# Changing a minibinder against a TIR domain-containing protein

The starting design is a 72-residue, three-helix minibinder that rests mainly on its second and third helices against a largely helical face of its target, a TIR domain-containing protein from the Parcubacteria group. All structures here are computed models, and all binding outcomes are predictions rather than measurements.

Target sequence: MLENIPLFSISVKNNYMWYFATPHTNVEVKINELDHNKLDRNEQLAKLLEEAGLEIFLPYRDADQSLSGKDLLEKELEVIRRSEGIIVALSNTRGVYLEAGYAKALDKRMIGLIVEETRELSDWGKAFFEYIAKDPQDLINYLA

Starting binder: MTAEEFLYKLVRKAFEEYKKTGDMESVVIMMYLEMKRFFKENGLPDEEKKEYLARAIEALIEMLEEEEEEEQ

This is the structural model for those sequences.
């Protein structure tokens, strides 16, 4: 009876949309080549969060992939502007840090999600985040 | 120095620092702190700071993408 959690889901989900900043490439394999294992992982993470009642915008899944360059960037930044906040999949990719900086500039809520082993954030980097969740359940519990 | 002149200076600095260090976390933190300091020291409105920092990050992304295209 998943719907016996609607009051909880309603309180977490009302007027919330979270931008899910995720890595798209694996520099270790090939420069600018998409890492399909990371893409699949990120999509499964988004589905887990959505099953818990969060509204998730996942750029690779939800942005118009026929857009390129500046038009795609402008669309993604526009989504961040109207979001409740950003969930950052912590990784060694430059793209997620650029989006996190943009969200921080706009005083958006920022939550980190540990998705892989990566170098430890600096004290300043840690201070950018309201919370750093160790896994999706920890994130769901925090937002509850 | 105008906010527009500072924006271009900050973007070039950020691009050079990233090429030197490969550390985007540090670069983004630096951009945030320097823009905040510039606006505070010059009595500029916080709402405009948000727009200028957002523009700076967008410009950095464009420079990085242009560099990748030239290398291919």
């Amino acid at each position: 009876m998943l719907e016996n959690i609607p009051l909880f889901s309603i309180s977490v989900k009302n007027n919330y949309m979270w931008y899910f900043a995720t890595p798209h490439t694996n520099v270790e394999v090939k420069i600018n080549e998409l890492d399909h294992n990371k893409l699949d992982r990120n999509e499964q993470l988004a589905k887990l969060l959505e099953e818990a009642g969060l509204e998730i915008f996942l750029p690779y899944r939800d942005a118009d992939q026929s857009l390129s360059g500046k038009d795609l960037l402008e669309k993604e930044l526009e989504v961040i502007r109207r979001s409740e906040g950003i969930i950052v999949a912590l990784s060694n990719t430059r793209g997620v840090y650029l989006e996190a900086g943009y969200a921080k500039a706009l005083d958006k809520r920022m939550i980190g999600l540990i998705v892989e082993e990566t170098r430890e954030l600096s004290d300043w980097g840690k201070a950018f985040f309201e919370y750093i969740a160790k896994d999706p359940q920890d994130l769901i519990n925090y937002l509850a | 120095m105008t906010a527009e002149e500072f924006l271009y200076k900050l973007v070039r600095k950020a691009f050079e620092e990233y090429k030197k260090t490969g550390d985007m976390e540090s670069v983004v933190i630096m951009m945030y702190l320097e823009m905040k300091r510039f606006f505070k020291e010059n009595g500029l409105p916080d709402e405009e700071k948000k727009e200028y920092l957002a523009r700076a990050i967008e410009a950095l992304i464009e420079m990085l993408e242009e560099e990748e295209e030239e290398e291919q």

The binder's helix 2 lies against the target's Tyr97, Trp124 and Phe128, while helix 3 covers the target's Leu98, Gly101 and Tyr102. Salt bridges include binder Lys50 to target Asp107 and binder Glu68 to target Arg94. Every change is made to the binder, and each variant is compared with the baseline, the best design so far.

## Asp46Gln and Ala54Tyr

Do Asp46Gln and Ala54Tyr weaken or strengthen binding? They weaken it greatly, the prediction says. In helix 3, Asp46 has no steady contact and Ala54 sits against the target's Tyr102. The variant has no reliable pose, so the cause stays open.

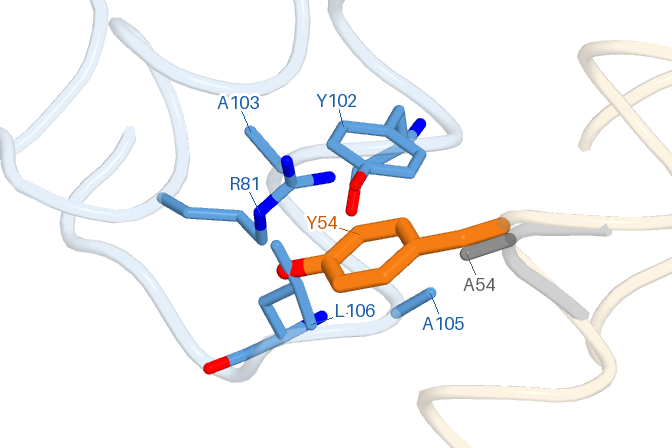
Ala54Tyr laid onto the earlier pose near target Tyr102 and Leu106, with the old side chain gray, the new one orange and target residues blue. Only one of the repeated predictions is pictured each time, with dashes for its possible hydrogen bonds; only those that persist from model to model count as bonds in the text.

## Tyr18Glu and Glu68Phe

Do Tyr18Glu and Glu68Phe make the binder bind better? No, predicted binding is worse, and the pose is uncertain. Tyr18 in helix 1 and Glu68 in helix 3 both meet the target's Arg94, so losing an aromatic contact and a charge pair may loosen this end.

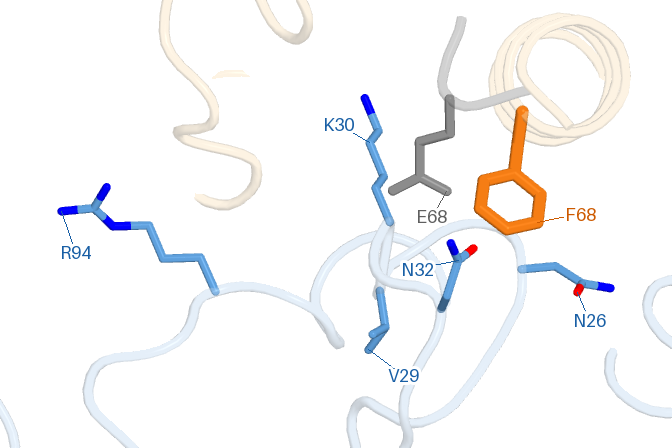
Glu68Phe near target Lys30 and Arg94.

## Lys50Asp, Ile57Pro, Ile61Leu and Gln72Glu

Do these four changes affect binding at all? Yes, it is predicted to fall sharply, with no dependable pose. Proline may disrupt helix 3 where Ile57 meets the target's Gly101 and Tyr102, and Asp50 would face a like charge in the target's Asp107.

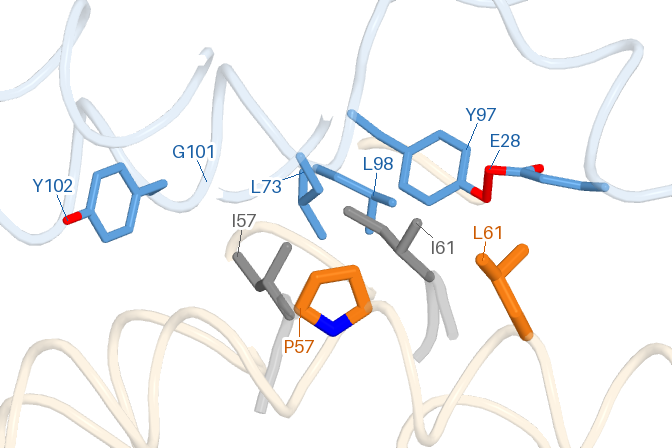
Ile57Pro and Ile61Leu near target Leu73, Leu98, Gly101 and Tyr102.

## Gly22Gln and Ser26Arg

How do Gly22Gln and Ser26Arg rate for binding? Most likely very beneficial, by prediction, and they enter the baseline. Neither loop position 22 nor helix 2 position 26 contacts the target steadily, before or after. Binder Glu51 gains a salt bridge to target Arg81, but local contacts do not explain the gain.

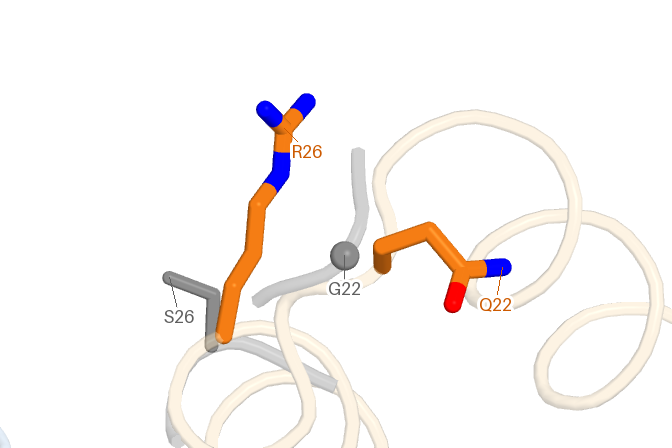
Gly22Gln and Ser26Arg, with no target residue close enough to draw.

## Glu65Arg and Glu68Gln

If the baseline acquires Glu65Arg and Glu68Gln, which way does binding move? Far downward, in the model. Both helix 3 positions lose contact, and the salt bridge to the target's Arg94 goes, a plausible cause. Bridges to the target's Arg81 and Arg119 also disappear.

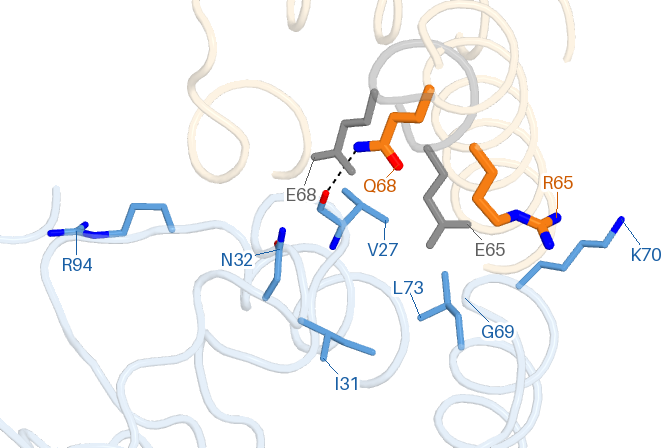
Glu68Gln and Glu65Arg near target Lys70, Leu73 and Arg94.

## Met24Tyr, Val28Ser, Glu68Lys and Gln72Asn

Does this set weaken or strengthen binding? Predicted binding weakens greatly, and no pose is convincing. Met24 and Val28 in helix 2 cover the target's Leu98, which a bulky ring and a small polar group may do poorly. Lys68 also reverses the charge facing the target's Arg94.

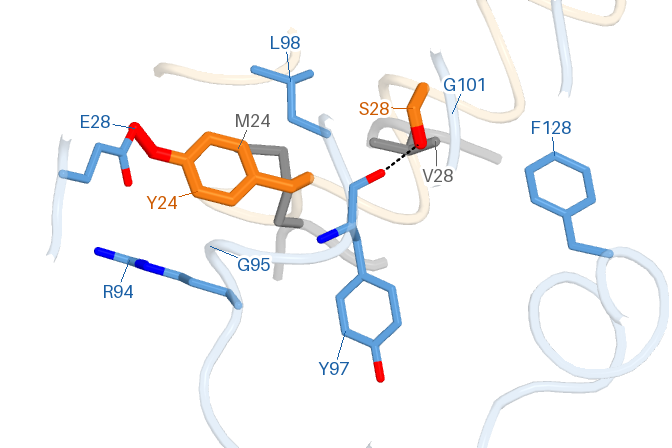
Met24Tyr and Val28Ser near target Arg94, Tyr97 and Leu98.

## Lys50Arg and Glu68Arg

Do Lys50Arg and Glu68Arg improve binding? No, computed binding is much worse. Arg50 keeps the bridge to target Asp107, but Arg68 leaves target Arg94 for target Lys30. Binder Tyr18 and Met24 lose that arginine too, making the charge reversal the likelier culprit.

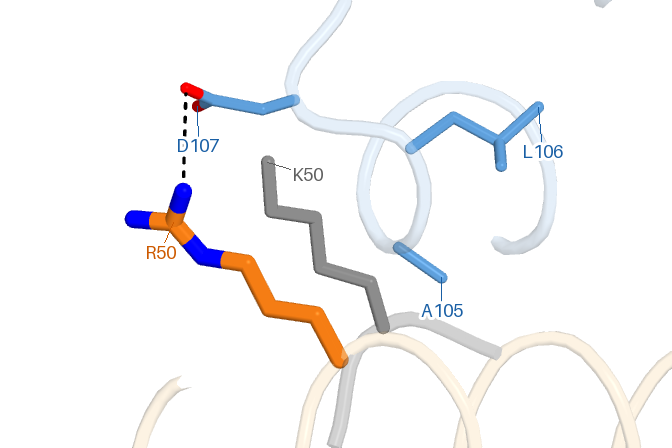
Lys50Arg near target Ala105, Leu106 and Asp107.

## Glu51His and Glu58Ser

Do Glu51His and Glu58Ser do anything to binding? Yes, they are predicted to weaken it. In helix 3, His51 loses the bridge to target Arg81, and Ser58 only grazes target Leu77. These losses seem to outweigh any relief of repulsion between binder Glu58 and target Glu74.

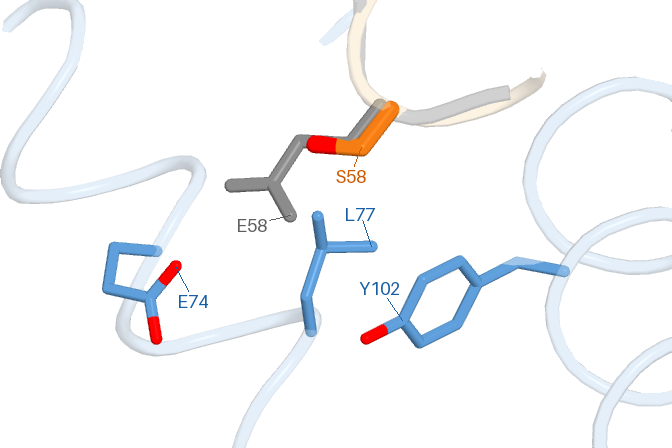
Glu58Ser near target Glu74, Leu77 and Tyr102.

## Ile29Leu and Lys50Ala

How should Ile29Leu and Lys50Ala be rated? Beneficial, in the model, and both join the baseline. The pose shifts, and Leu29 in helix 2 adds the target's Ala127 to its contacts with Trp124 and Phe128. Ala50 gives up the salt bridge and nestles against the target's Tyr102, Ala105 and Leu106, suggesting that nonpolar packing can replace that charge pair.

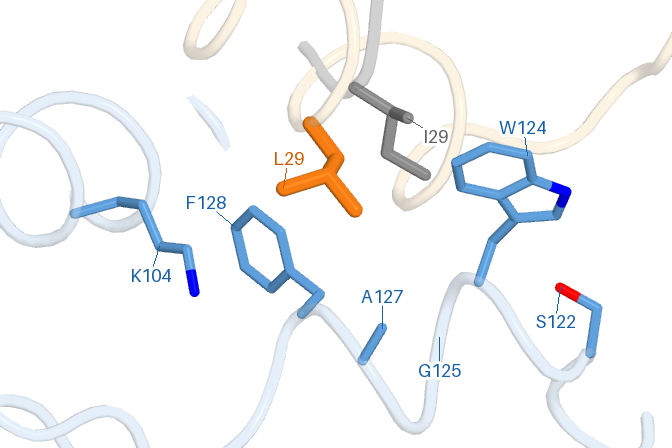
Ile29Leu near target Trp124, Ala127 and Phe128.

## Arg26Glu, Leu64Tyr, Glu65Tyr and Glu68Met

Where would these changes take binding? Steeply downward, by prediction, with no trustworthy pose. Arg26 now leans on the target's Trp124, and the other three border the target's Arg94. Removing both acids there may hurt, though no change is isolated.

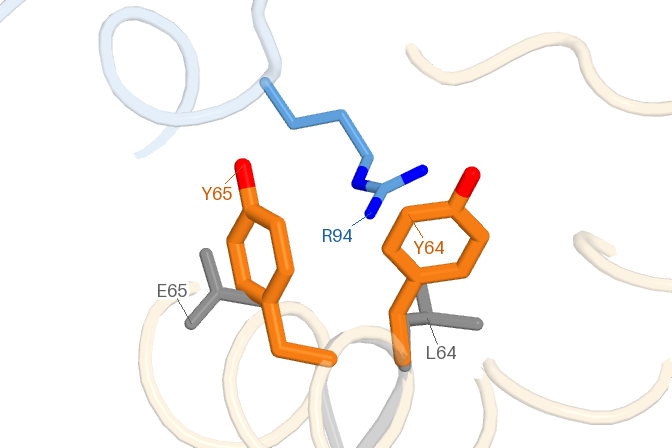
Glu65Tyr and Leu64Tyr laid onto the earlier pose near target Arg94.

## Gln22Glu, Arg26Glu, Tyr32Lys and Glu51Ser

Do these four weaken or strengthen binding? They greatly weaken modelled binding. Lys32 in helix 2 stays near the target's Lys104 and Ala105 and gains a bridge to its Asp107, but the pose differs and Glu26 loses the target's Trp124. One new charge pair apparently cannot compensate.

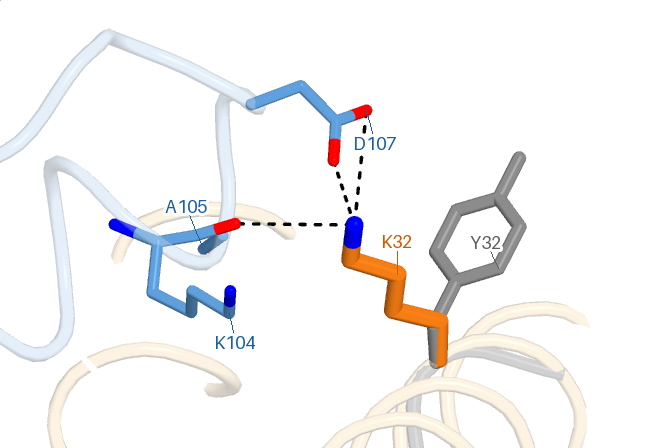
Tyr32Lys near target Lys104, Ala105 and Asp107, with the old binder laid onto the new pose.

## Gln22Asp and Glu25Asp

Do Gln22Asp and Glu25Asp help the binder bind? No, predicted binding drops. Position 22 still just brushes target Arg119. Asp25 in helix 2 keeps its hydrogen bond to target Tyr97 but loses the target's Leu121, Phe128 and the Arg119 bridge, probably because it is one carbon shorter.

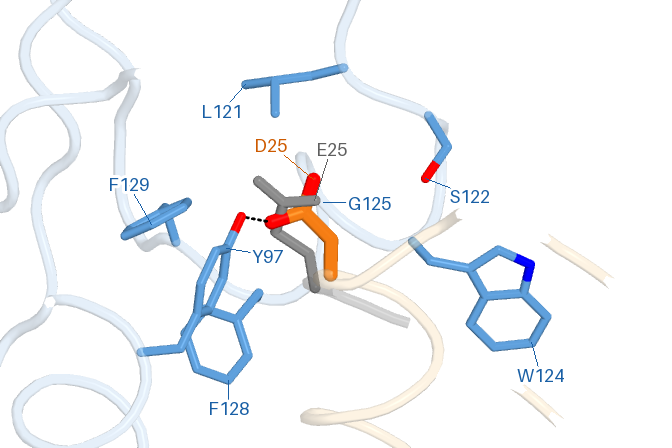
Glu25Asp near target Tyr97, Leu121 and Phe128.

## Tyr8Gln, Tyr32Glu, Glu47Arg and Ala54Tyr

Does this combination alter binding? Yes, it is predicted to strengthen it, and all four carry forward. Positions 8 and 47 make no steady contact, and Glu32 keeps the target's Lys104 and Ala105 while sitting near its like-charged Asp107.

Where Ala54 touches only the target's Tyr102, Tyr54 also reaches its Leu73, Leu77 and Leu98. Filling this hydrophobic patch plausibly helps. The same change fares badly alongside Asp46Gln in the starting design, so its value may depend on the pose or accompanying changes.

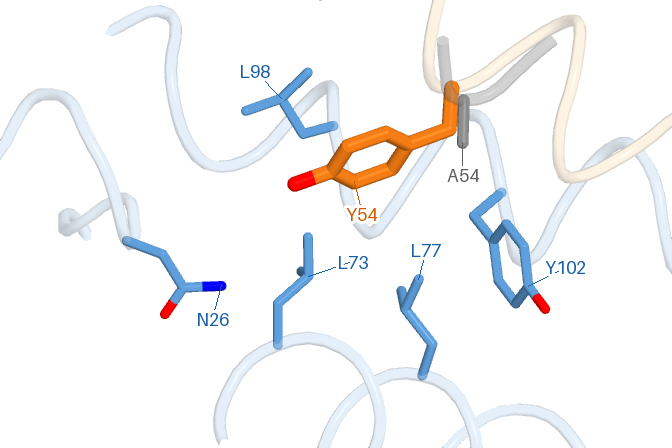
Ala54Tyr near target Leu73, Leu77, Leu98 and Tyr102.

## Met24Ile, Glu25Met, Arg26Leu and Val28Gln

How does this helix 2 set rate? Most likely very harmful to predicted binding, and the pose is unresolved. The original residues cover the target's Tyr97, Trp124 and Phe128. Met25 cannot reproduce glutamate's hydrogen bond, and Gln28 puts a polar group against aromatic rings; either may contribute.

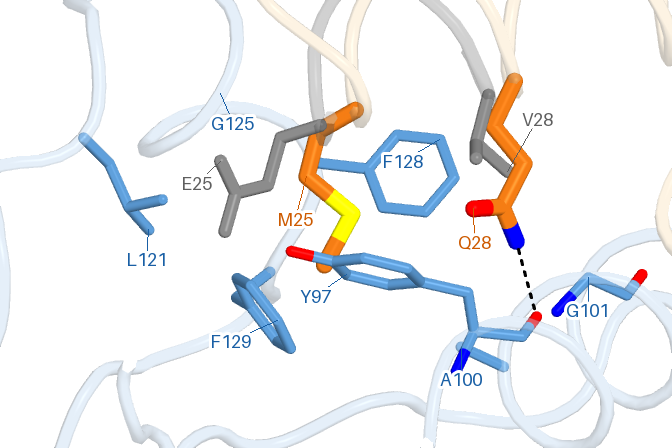
Glu25Met and Val28Gln near target Tyr97 and Phe128.

## Glu58Ala and Ile61Asp

With Glu58Ala and Ile61Asp, which way does binding go? Far down, the model predicts. Position 58 skims target Leu98 either way. Asp61 gains a bridge to target Arg94 but gives up isoleucine's packing on it and Leu98, and binder Tyr18 loses its hydrogen bond to that arginine. This helix 3 position seems to need a hydrophobic side chain.

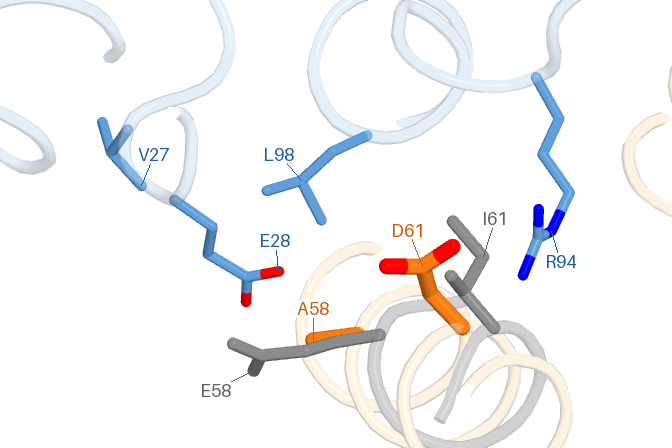
Ile61Asp and Glu58Ala near target Arg94 and Leu98.

## Glu51Leu and Glu65Asp

Do Glu51Leu and Glu65Asp weaken or strengthen binding? Neither; predicted binding holds about steady, and the baseline stays. Position 51 remains marginal beside target Tyr102. Asp65 turns a faint contact with target Arg94 into a salt bridge, perhaps adding little because binder Glu68 already supplies one.

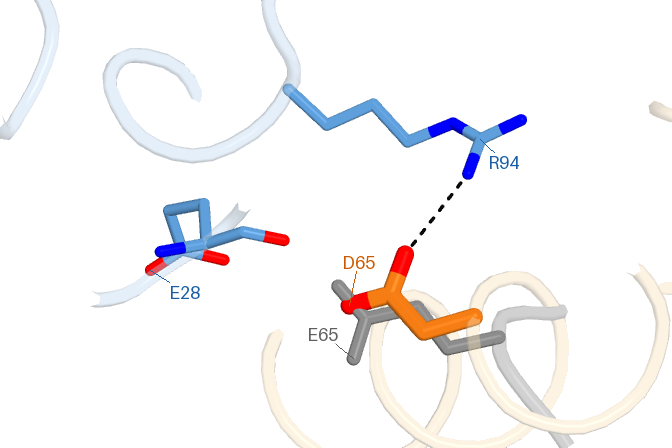
Glu65Asp near target Glu28 and Arg94.

## Arg26Gln, Leu29Phe, Glu32Asp and Glu68Met

Do these changes make binding better? No, it is predicted to be much worse. Gln26 keeps target Trp124, and Phe29 adds the target's Lys104 and Phe128. However, Asp32 loses target Ala105 and Met68 cannot form the bridge to target Arg94, losses that may outweigh the extra packing.

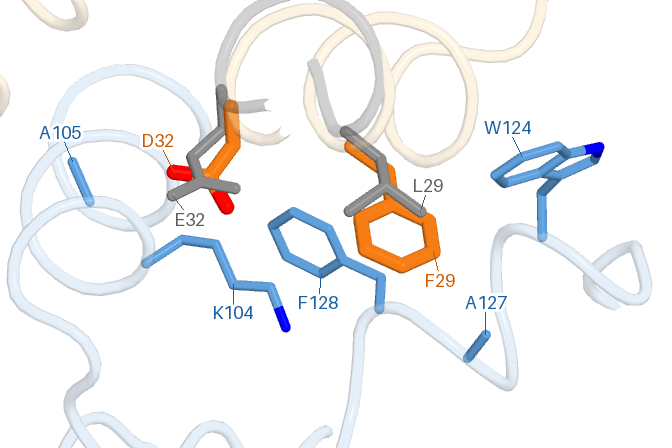
Leu29Phe and Glu32Asp near target Lys104, Ala105, Trp124 and Phe128.

## The best design and what the target favors

The best design carries Tyr8Gln, Gly22Gln, Ser26Arg, Ile29Leu, Tyr32Glu, Glu47Arg, Lys50Ala and Ala54Tyr. It is predicted to bind far better than the start, with a confidently modelled interface.

Final binder: MTAEEFLQKLVRKAFEEYKKTQDMERVVLMMELEMKRFFKENGLPDREKAEYLYRAIEALIEMLEEEEEEEQ

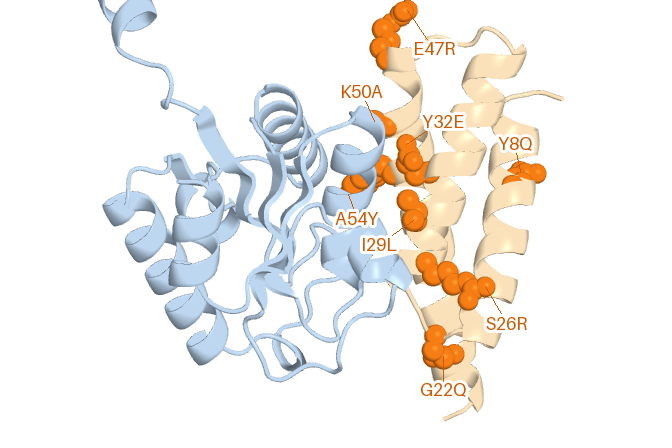
The final complex, with the target pale blue, the binder pale orange and side chains that differ from the start as orange spheres.

The predictions favor a hydrophobic face on the binder's helix 3: small Ala50, aromatic Tyr54, and aliphatic Leu53, Ile57 and Ile61, together covering the target's Leu73, Leu77, Leu98, Tyr102 and Ala105. On helix 2, they favor nonpolar Met24, Val28 and Leu29 against the target's aromatic rings, a full-length Glu25 bonding to target Tyr97, and Arg26 beside target Trp124.

Around the target's Arg94, they favor binder Tyr18, Leu64 and an acid at 68. Every variant replacing Glu68 fares worse, though always with other changes. The predictions argue against proline in helix 3, polar residues at 28 or 61, a shorter side chain at 25, and trading core packing for an extra salt bridge.